Target, large ribosomal subunit protein bL21 from the Microgenomates group: MKYAVMAISGSQYLVEESKQYTVDRLKAKEGDKLNSNQVLLIVDDKSVKIGQPLVKDAKIEYKVIKHYKGKKLRVFTYKAKSRYRRRIGFRPYLTDIQILKISTATKAKK

Starting antibody Fv, heavy chain (HC) and light chain (LC): VH: EVQLQQSGAELVKPGASVKLSCTASGFGITYQLIHWVKQRPEQGLEWIGRILPAYNLIKYDPKFQGKATITADTSSNAAYLQLSSLTSEDTAVYFCARNEDARLYWGQGTLVTVSS VL: DIVLTQSPASLAVSLGQRATISCRASESLVDEGEKDLHWYQQKPGQPPKLLIYRASNLESGIPTRFSGSGSRTDFTLTINPVEADDVATYYCQQSKSAPAAFGGGTKLEIK

A model of the two together, with the target as the first chain:
Amino acid sequence: MKYAVMAISGSQYLVEESKQYTVDRLKAKEGDKLNSNQVLLIVDDKSVKIGQPLVKDAKIEYKVIKHYKGKKLRVFTYKAKSRYRRRIGFRPYLTDIQILKISTATKAKK
Amino acid sequence: EVQLQQSGAELVKPGASVKLSCTASGFGITYQLIHWVKQRPEQGLEWIGRILPAYNLIKYDPKFQGKATITADTSSNAAYLQLSSLTSEDTAVYFCARNEDARLYWGQGTLVTVSS
Amino acid sequence: DIVLTQSPASLAVSLGQRATISCRASESLVDEGEKDLHWYQQKPGQPPKLLIYRASNLESGIPTRFSGSGSRTDFTLTINPVEADDVATYYCQQSKSAPAAFGGGTKLEIK
């Protein structure tokens, strides 16, 4: 079972093959299969590869599942004298992705 | 010198629990896979599980689910194996091993004897 | 789960002769172009000691009379010539996927 730390959409995620993750909105279209080389670490049952800063010849294949606005977030503020509550609404733009494969280059690549 | 130093022998009663330690010197365990292996007297080697401390990523052989608990403490540079509900079948030497690109380098082992 | 089957379970060999130990895996041990099969020697009262890694690579400090070979599922440890210091139990181990399997062991004796 392979895990990796990938950088995508300005954040870092610990990801596992075949799993889905929610990230900040990507430009790609739903259904697109993409590759990323922004891999900081790979771990499997036998080894740990640490990037310096990126793991050499590593890539993560992923599929864009859907784009959507996230659930409305509410922020409460209190004023000391009035016990006033103020709700501030915000809906993040999000993308769900599925990790397809975490790999490094095999030897004899051209 | 890179070494794994394991805690001393344990004599314990059935039904009790025991926690074994494996302390690294000469390297940090944070980004190392640390394995635990059981060997009953005159028997072969049984893989219990392993941990990657940095992300608390733990994998067990299903045979040891519920029997063994693997933890690590990066501030102490140590991994731990806890064995619960001890029976005579748990009498064994328990090894820890560090993983260097799939190669295992072993601690000296800790004998656990479960006796009534 | 990957199963490793070692044969023979015990082996008696005259000093100076060749010993051959087999390890068969229930599935291929090739992963990213590497053969994830390793050989360990264990003497009584001691932890296992690495002899051969990734099927055929001799560990530093191990005598050249130890060698390993094999492909995909069938692997061999060869000791030639056998010396008195080689009395031990030998284990194969796979590192391709958890749970990491060990072979049942082969006890080598001098006859």
């Amino acid at each position: 079972m392979k895990y990796a730390v990938m950088a995508i959409s300005g954040s870092q995620y610990l990801v596992e093959e075949s799993k889905q993750y929610t990230v900040d909105r990507l430009k790609a279209k739903e259904g697109d299969k993409l590759n990323s080389n922004q891999v900081l670490l790979i771990v499997d049952d036998k080894s740990v590869k640490i990037g310096q800063p990126l793991v050499k010849d590593a890539k993560i294949e992923y599929k864009v599942i859907k784009h959507y606005k996230g659930k409305k977030l509410r922020v409460f503020t209190y004023k000391a004298k009035s016990r006033y509550r103020r709700r501030i609404g915000f809906r993040p733009y999000l993308t769900d992705i599925q990790i397809l494969k975490i790999s490094t280059a095999t030897k004899a690549k051209k | 010198e890179v070494q794994l130093q394991q805690s001393g022998a344990e004599l314990v009663k059935p039904g009790a629990s025991v926690k074994l330690s494996c302390t690294a010197s000469g390297f940090g365990i944070t980004y190392q896979l640390i394995h635990w292996v059981k060997q009953r007297p005159e028997q072969g080697l049984e893989w219990i599980g392993r941990i990657l401390p940095a992300y608390n990523l733990i994998k067990y052989d299903p045979k040891f689910q519920g029997k063994a608990t693997i933890t690590a403490d990066t501030s102490s540079n140590a991994a731990y194996l806890q064995l619960s509900s001890l029976t005579s079948e748990d009498t064994a030497v328990y090894f820890c091993a560090r993983n260097e690109d799939a190669r295992l380098y072993w601690g000296q082992g800790t004998l656990v004897t479960v006796s009534s | 789960d990957i199963v490793l089957t070692q044969s023979p379970a015990s082996l008696a060999v005259s000093l100076g002769q060749r010993a051959t130990i087999s390890c068969r895996a229930s599935e291929s041990l090739v992963d990213e172009g590497e053969k994830d099969l390793h050989w360990y020697q264990q003497k009584p009262g001691q932890p296992p000691k690495l002899l051969i890694y990734r099927a055929s690579n001799l560990e530093s400090g191990i005598p050249t009379r130890f060698s390993g070979s094999g492909s995909r599922t069938d692997f061999t440890l060869t000791i030639n010539p056998v010396e008195a210091d080689d009395v031990a139990t030998y284990y194969c181990q796979q590192s391709k996927s958890a749970p990491a399997a060990f072979g049942g062991g082969t006890k080598l004796e001098i006859k």

The site combines a largely hydrophobic strand surface (target Tyr3, Val5, Leu14, Leu41, Val43, Val48 and Ile50) with a charged turn (target Asp44, Asp45 and Lys46). Antibody residues are labeled HC or LC and numbered sequentially along each chain. All structures here are modeled, so every effect on binding is a prediction rather than a measurement.

## Design 1: HC 102 and LC 98

With HC Ala102 to Gln and LC Ala98 to Tyr, the variant is predicted to bind worse than the starting design, which remains the working design. HC Ala102 packs against target Lys46 and pairs with its backbone, while the LC Ala98 backbone hydrogen-bonds to target Asp45. The variant has no reliable pose. Larger side chains may crowd these close approaches, but neither mutation is tested alone.

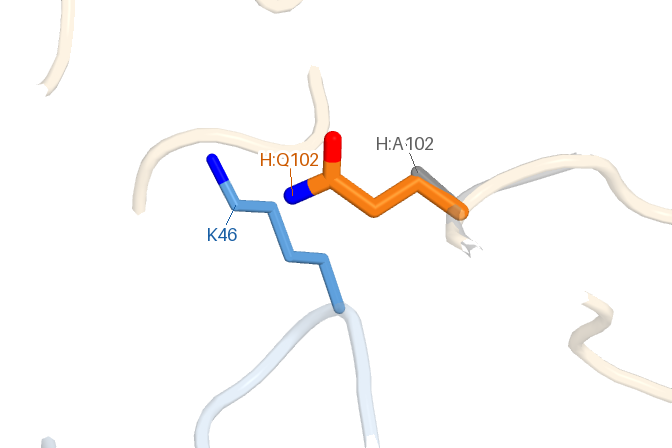
HC Ala102 to Gln near target Lys46, overlaid on the earlier pose, with the old side chain gray, the new one orange and the target blue. The close-ups each come from a single predicted structure, whose polar contacts are dashed; some don't hold up in repeat predictions, and the text doesn't count them.

## Design 2: LC 96 and 98

Owing to LC Lys96 to Ser and LC Ala98 to Tyr, the complex is expected to weaken, and both are dropped. LC Lys96 only grazes target Asp45, and the variant cannot be placed with confidence. Since LC Tyr98 recurs, its bulk is a suspect, though losing a positive charge near an aspartate could also matter.

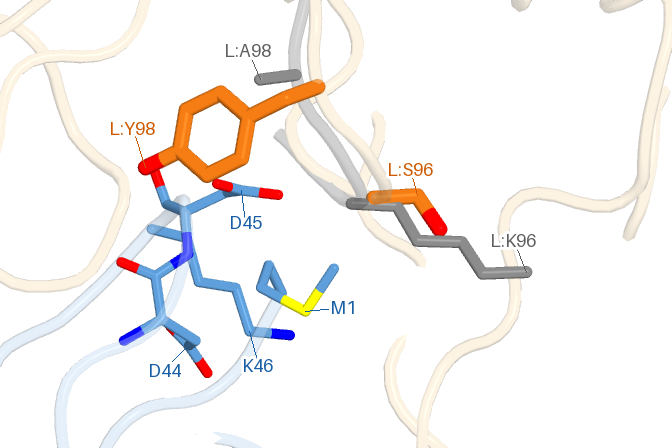
LC Lys96 to Ser and LC Ala98 to Tyr, overlaid on the earlier pose near target Asp44, Asp45 and Lys46.

## Design 3: HC 50 and 58, LC 98

Per the model, combining HC Arg50 to Lys, HC Ile58 to Leu and LC Ala98 to Ser probably boosts affinity, and this becomes the working design. HC Lys50 keeps arginine's salt bridge to target Asp45 and adds a hydrogen bond to that residue's backbone. LC Ser98, small and polar, hydrogen-bonds to the same aspartate, as the alanine backbone did. HC 58 makes no steady contact either way. Better pairing around target Asp45 is a plausible cause, but the mutations share the credit.

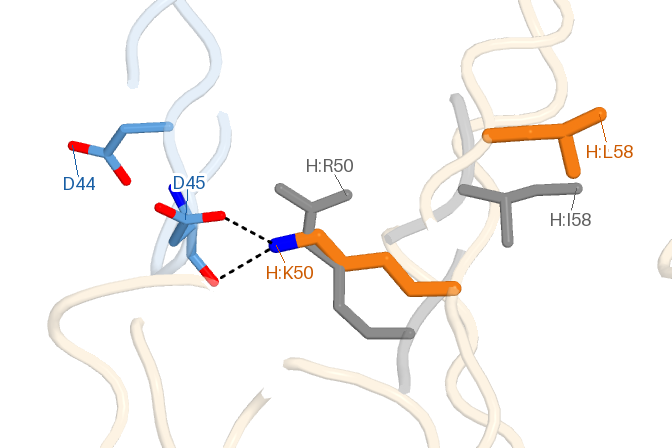
HC Arg50 to Lys and HC Ile58 to Leu, with target Asp44 and Asp45.

## Design 4: HC 57

In silico, HC Leu57 to Phe should lower affinity sharply, so leucine stays. It packs against target Tyr3, whereas the phenylalanine variant has no dependable pose. Both side chains are hydrophobic, which suggests a problem of shape: the rigid ring may not fit.

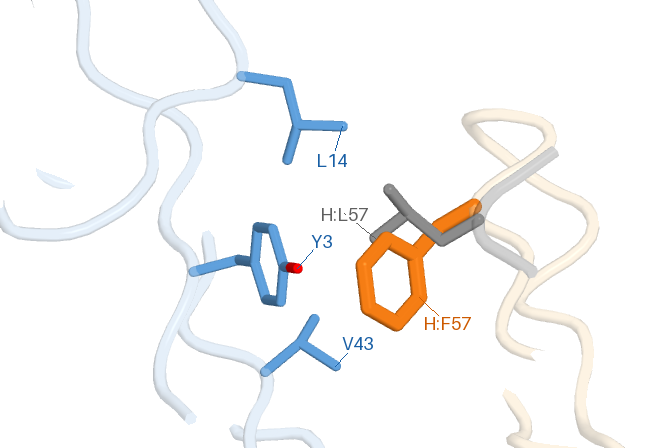
HC Leu57 to Phe, with target Tyr3, Leu14 and Val43.

## Design 5: HC 50 and 102, LC 32

The variant carrying HC Lys50 to Arg, HC Ala102 to Asp and LC Glu32 to Asp is a far worse predicted binder and is set aside. Its pose is uncertain. Arginine already paired with target Asp45 in the starting design, so suspicion falls more on the other mutations. HC Asp102 puts a charge where alanine fits closely against target Lys46, and the shorter LC Asp32 may not reach glutamate's salt-bridge partner, target Lys2.

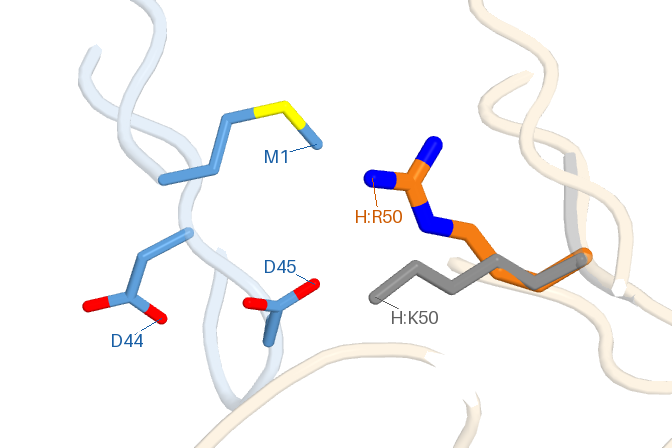
HC Lys50 to Arg, overlaid on the earlier pose near target Met1, Asp44 and Asp45.

## Design 6: HC 59 and LC 95

With HC Lys59 to Ile and LC Ser95 to Asp, the modeled complex weakens greatly, and neither is kept. HC Lys59 only brushes target Met1, and LC Ser95 brushes target Asp45 and Lys46. No trustworthy pose emerges. Both mutations make the binder more negative, perhaps unfavorably near target Asp45, but such faint contacts explain little.

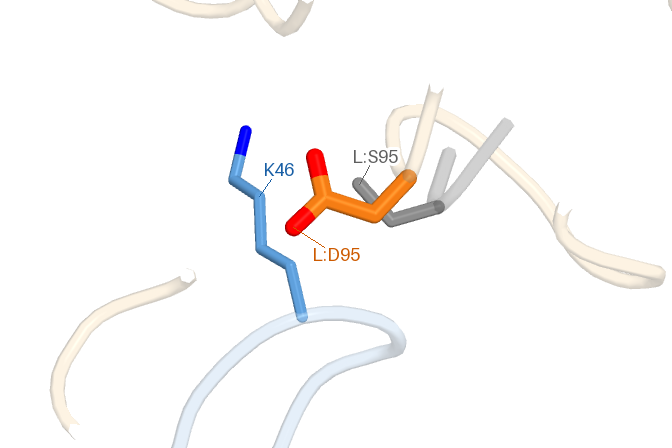
LC Ser95 to Asp, with target Lys46.

## Design 7: HC 52 and LC 95

The model suggests that HC Leu52 to Phe with LC Ser95 to Leu raises affinity, and both enter the working design. HC Phe52 retains leucine's packing on target Val43 and Val48 and also reaches target Leu41. LC Leu95, like serine, scarcely meets the target, while LC Asp36 loses its packing and salt bridge with target Lys46. Broader hydrophobic coverage may outweigh that loss, although the ring's effect is not isolated.

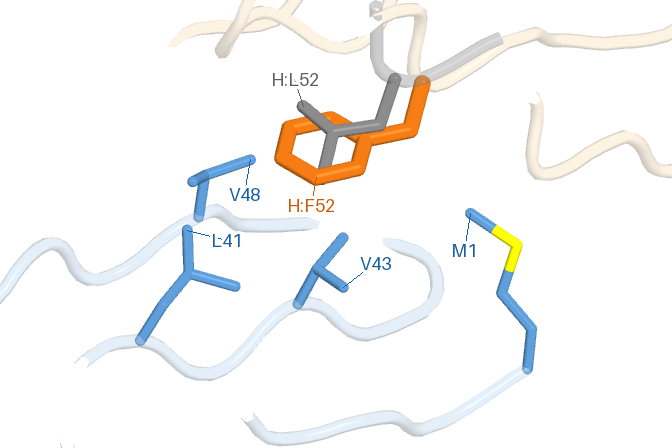
HC Leu52 to Phe, with target Met1, Leu41, Val43 and Val48.

## Design 8: HC 31 and 52

In silico, HC Tyr31 to Met with HC Phe52 to Leu should lower affinity greatly, so both aromatics stay. HC Met31 still packs on target Leu41 and Ile50, but HC Leu52 no longer reaches target Leu41. HC Tyr55 picks up that contact, while HC Leu33 loses target Val43. Flexible side chains may cover this surface less fully than rings, even when they touch much the same residues.

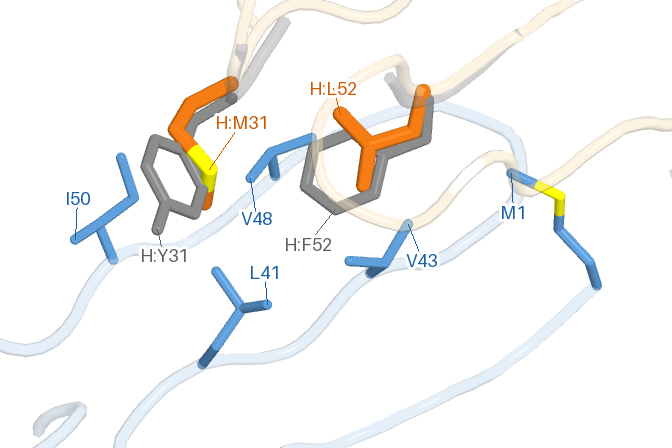
HC Tyr31 to Met and HC Phe52 to Leu, with target Leu41, Val43, Val48 and Ile50.

## Design 9: HC 31, 55 and 99

Combining HC Tyr31 to Asn, HC Tyr55 to His and HC Asn99 to Gly gives a much poorer predicted binder, which is discarded. In the working design, HC Tyr31 covers target Leu41 and Ile50, HC Tyr55 covers target Val5 and Leu14, and HC Asn99 hydrogen-bonds to the target Lys46 backbone. The variant's placement is unresolved. Smaller polar replacements and a missing amide could undermine both parts of the site.

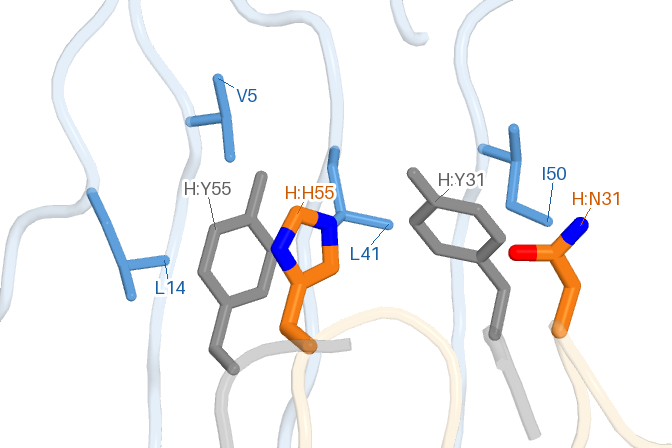
HC Tyr31 to Asn and HC Tyr55 to His, with target Val5, Leu14, Leu41 and Ile50.

## Design 10: HC 55

Owing to HC Tyr55 to Asn, the complex is expected to weaken severely, so tyrosine stays. The variant has no convincing pose. A short polar amide is probably a poor substitute for a ring lying against target Val5 and Leu14.

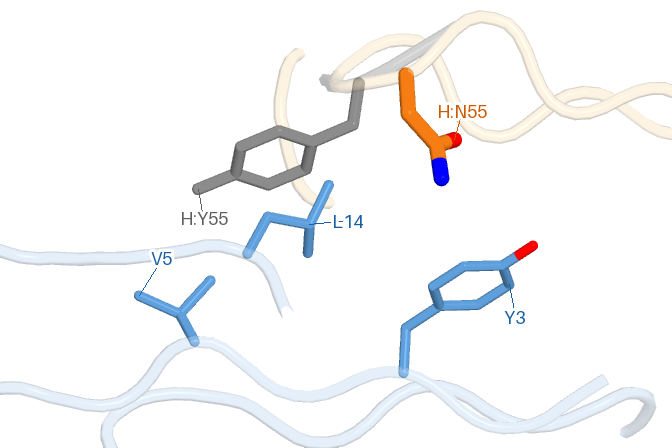
HC Tyr55 to Asn, with target Tyr3, Val5 and Leu14.

## Design 11: LC 100

Per the model, LC Ala100 to Arg probably boosts affinity, and it joins the working design. Alanine makes no steady contact, and arginine only skims target Asp45. However, LC Asp36 regains its salt bridge to target Lys46. The benefit may be indirect, arising from that restored pairing or from positive charge near the target's aspartate.

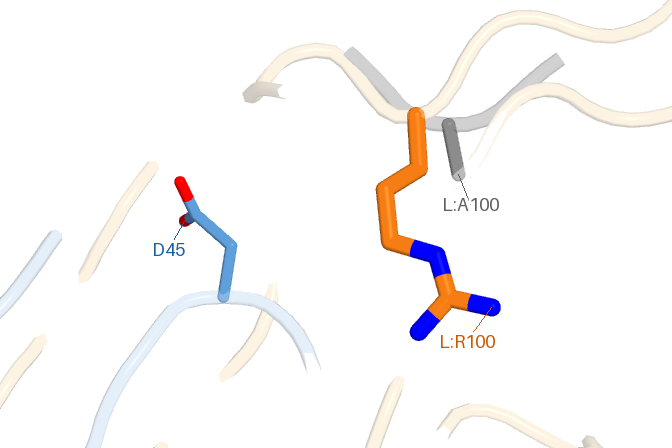
LC Ala100 to Arg, with target Asp45.

## Design 12: LC 97 and 98

In silico, LC Ser97 to Tyr with LC Ser98 to Gly should reduce affinity substantially, and both serines are retained. The light touch of LC Ser97 on target Asp45 disappears, as does the hydrogen bond from LC Ser98. Elsewhere, HC Lys59 gains a salt bridge to target Asp45, LC Glu32 hydrogen-bonds to target Thr104, and LC Leu95 packs on target Lys46. These gains apparently fail to compensate for the changes in this loop.

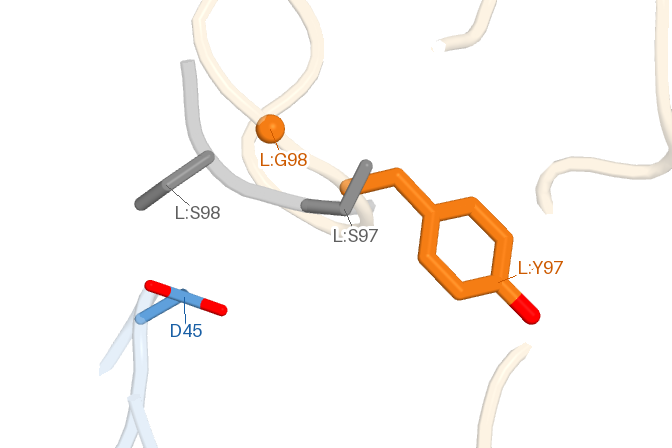
LC Ser97 to Tyr and LC Ser98 to Gly, with target Asp45.

## Design 13: HC 52 and 55

The variant with HC Phe52 to His and HC Tyr55 to Lys is predicted to bind far worse and is not kept. The original rings cover target Val5, Leu14, Leu41, Val43 and Val48, and the variant has no credible pose. Burying polar or charged groups there would likely cost hydration with little in return.

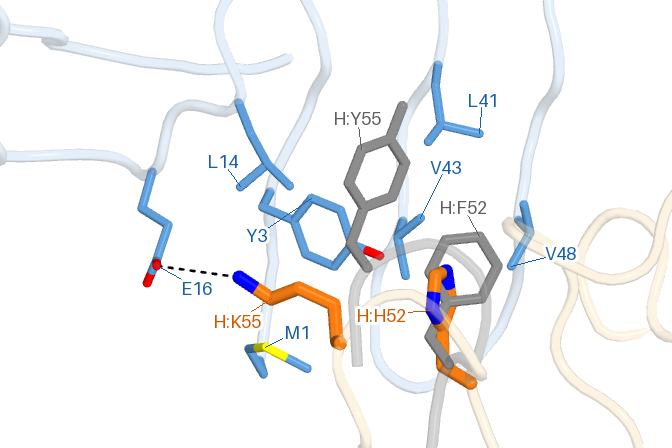
HC Phe52 to His and HC Tyr55 to Lys, with target residues including Leu14, Leu41, Val43 and Val48.

## Design 14: HC 55

With HC Tyr55 to Phe, the modeled complex stays about as strong as before, and the working design keeps tyrosine. Phenylalanine preserves the packing on target Val5 and Leu14 and adds target Leu41. The hydroxyl therefore seems dispensable, and the extra contact brings no clear gain.

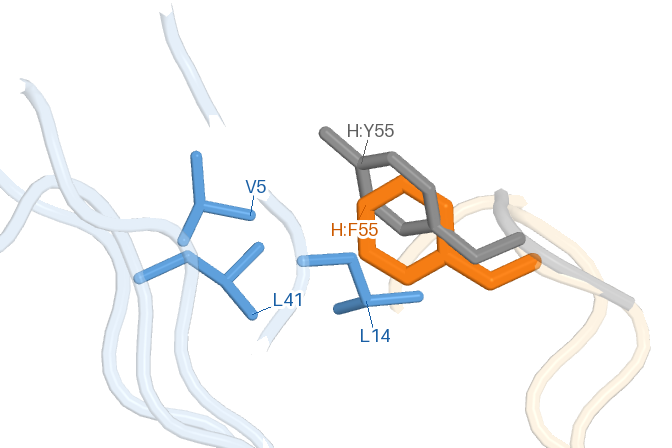
HC Tyr55 to Phe, with target Val5, Leu14 and Leu41.

## Design 15: HC 55

The model indicates that HC Tyr55 to His probably lowers affinity, so tyrosine remains. Histidine holds target Leu14 but loses target Val5, and HC Tyr31 loses target Leu41. Taken with the asparagine and phenylalanine results, this suggests that the position needs a ring with ample nonpolar surface.

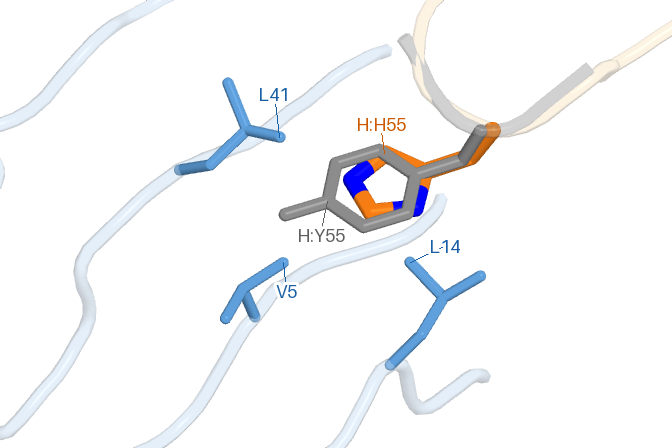
HC Tyr55 to His, with target Val5, Leu14 and Leu41.

## The resulting design

Design 11 is the best overall, carrying HC Lys50, Phe52 and Leu58 with LC Leu95, Ser98 and Arg100. It is predicted to bind far better than the starting design, with moderate confidence in the interface.

Final sequences: VH: EVQLQQSGAELVKPGASVKLSCTASGFGITYQLIHWVKQRPEQGLEWIGKIFPAYNLLKYDPKFQGKATITADTSSNAAYLQLSSLTSEDTAVYFCARNEDARLYWGQGTLVTVSS VL: DIVLTQSPASLAVSLGQRATISCRASESLVDEGEKDLHWYQQKPGQPPKLLIYRASNLESGIPTRFSGSGSRTDFTLTINPVEADDVATYYCQQLKSSPRAFGGGTKLEIK

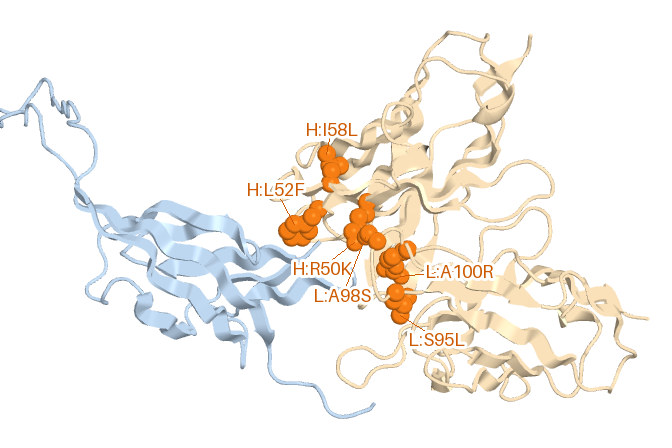
The final complex, with the target pale blue, the binder pale orange and side chains that differ from the start as orange spheres.

On the target's hydrophobic strands, the predictions favor broad nonpolar coverage: Tyr at HC 31, Phe at HC 52, and Tyr or Phe at HC 55. HC Leu33 packs beside target Val43 and Val48, and HC 57 prefers leucine to phenylalanine against target Tyr3.

At the charged turn, they favor HC Lys50 and a small hydrogen-bonding LC Ser98 against target Asp45, with LC Arg100 nearby. Target Lys46 takes salt bridges from LC Asp31 and Asp36, and backbone hydrogen bonds from HC Asn99 and Ala102.

The predictions argue against smaller polar or charged side chains on the hydrophobic surface. More tentatively, because these mutations come only in combinations, they also discourage enlarging HC Ala102, placing Tyr or Gly at LC 98, and adding negative charge near target Asp45.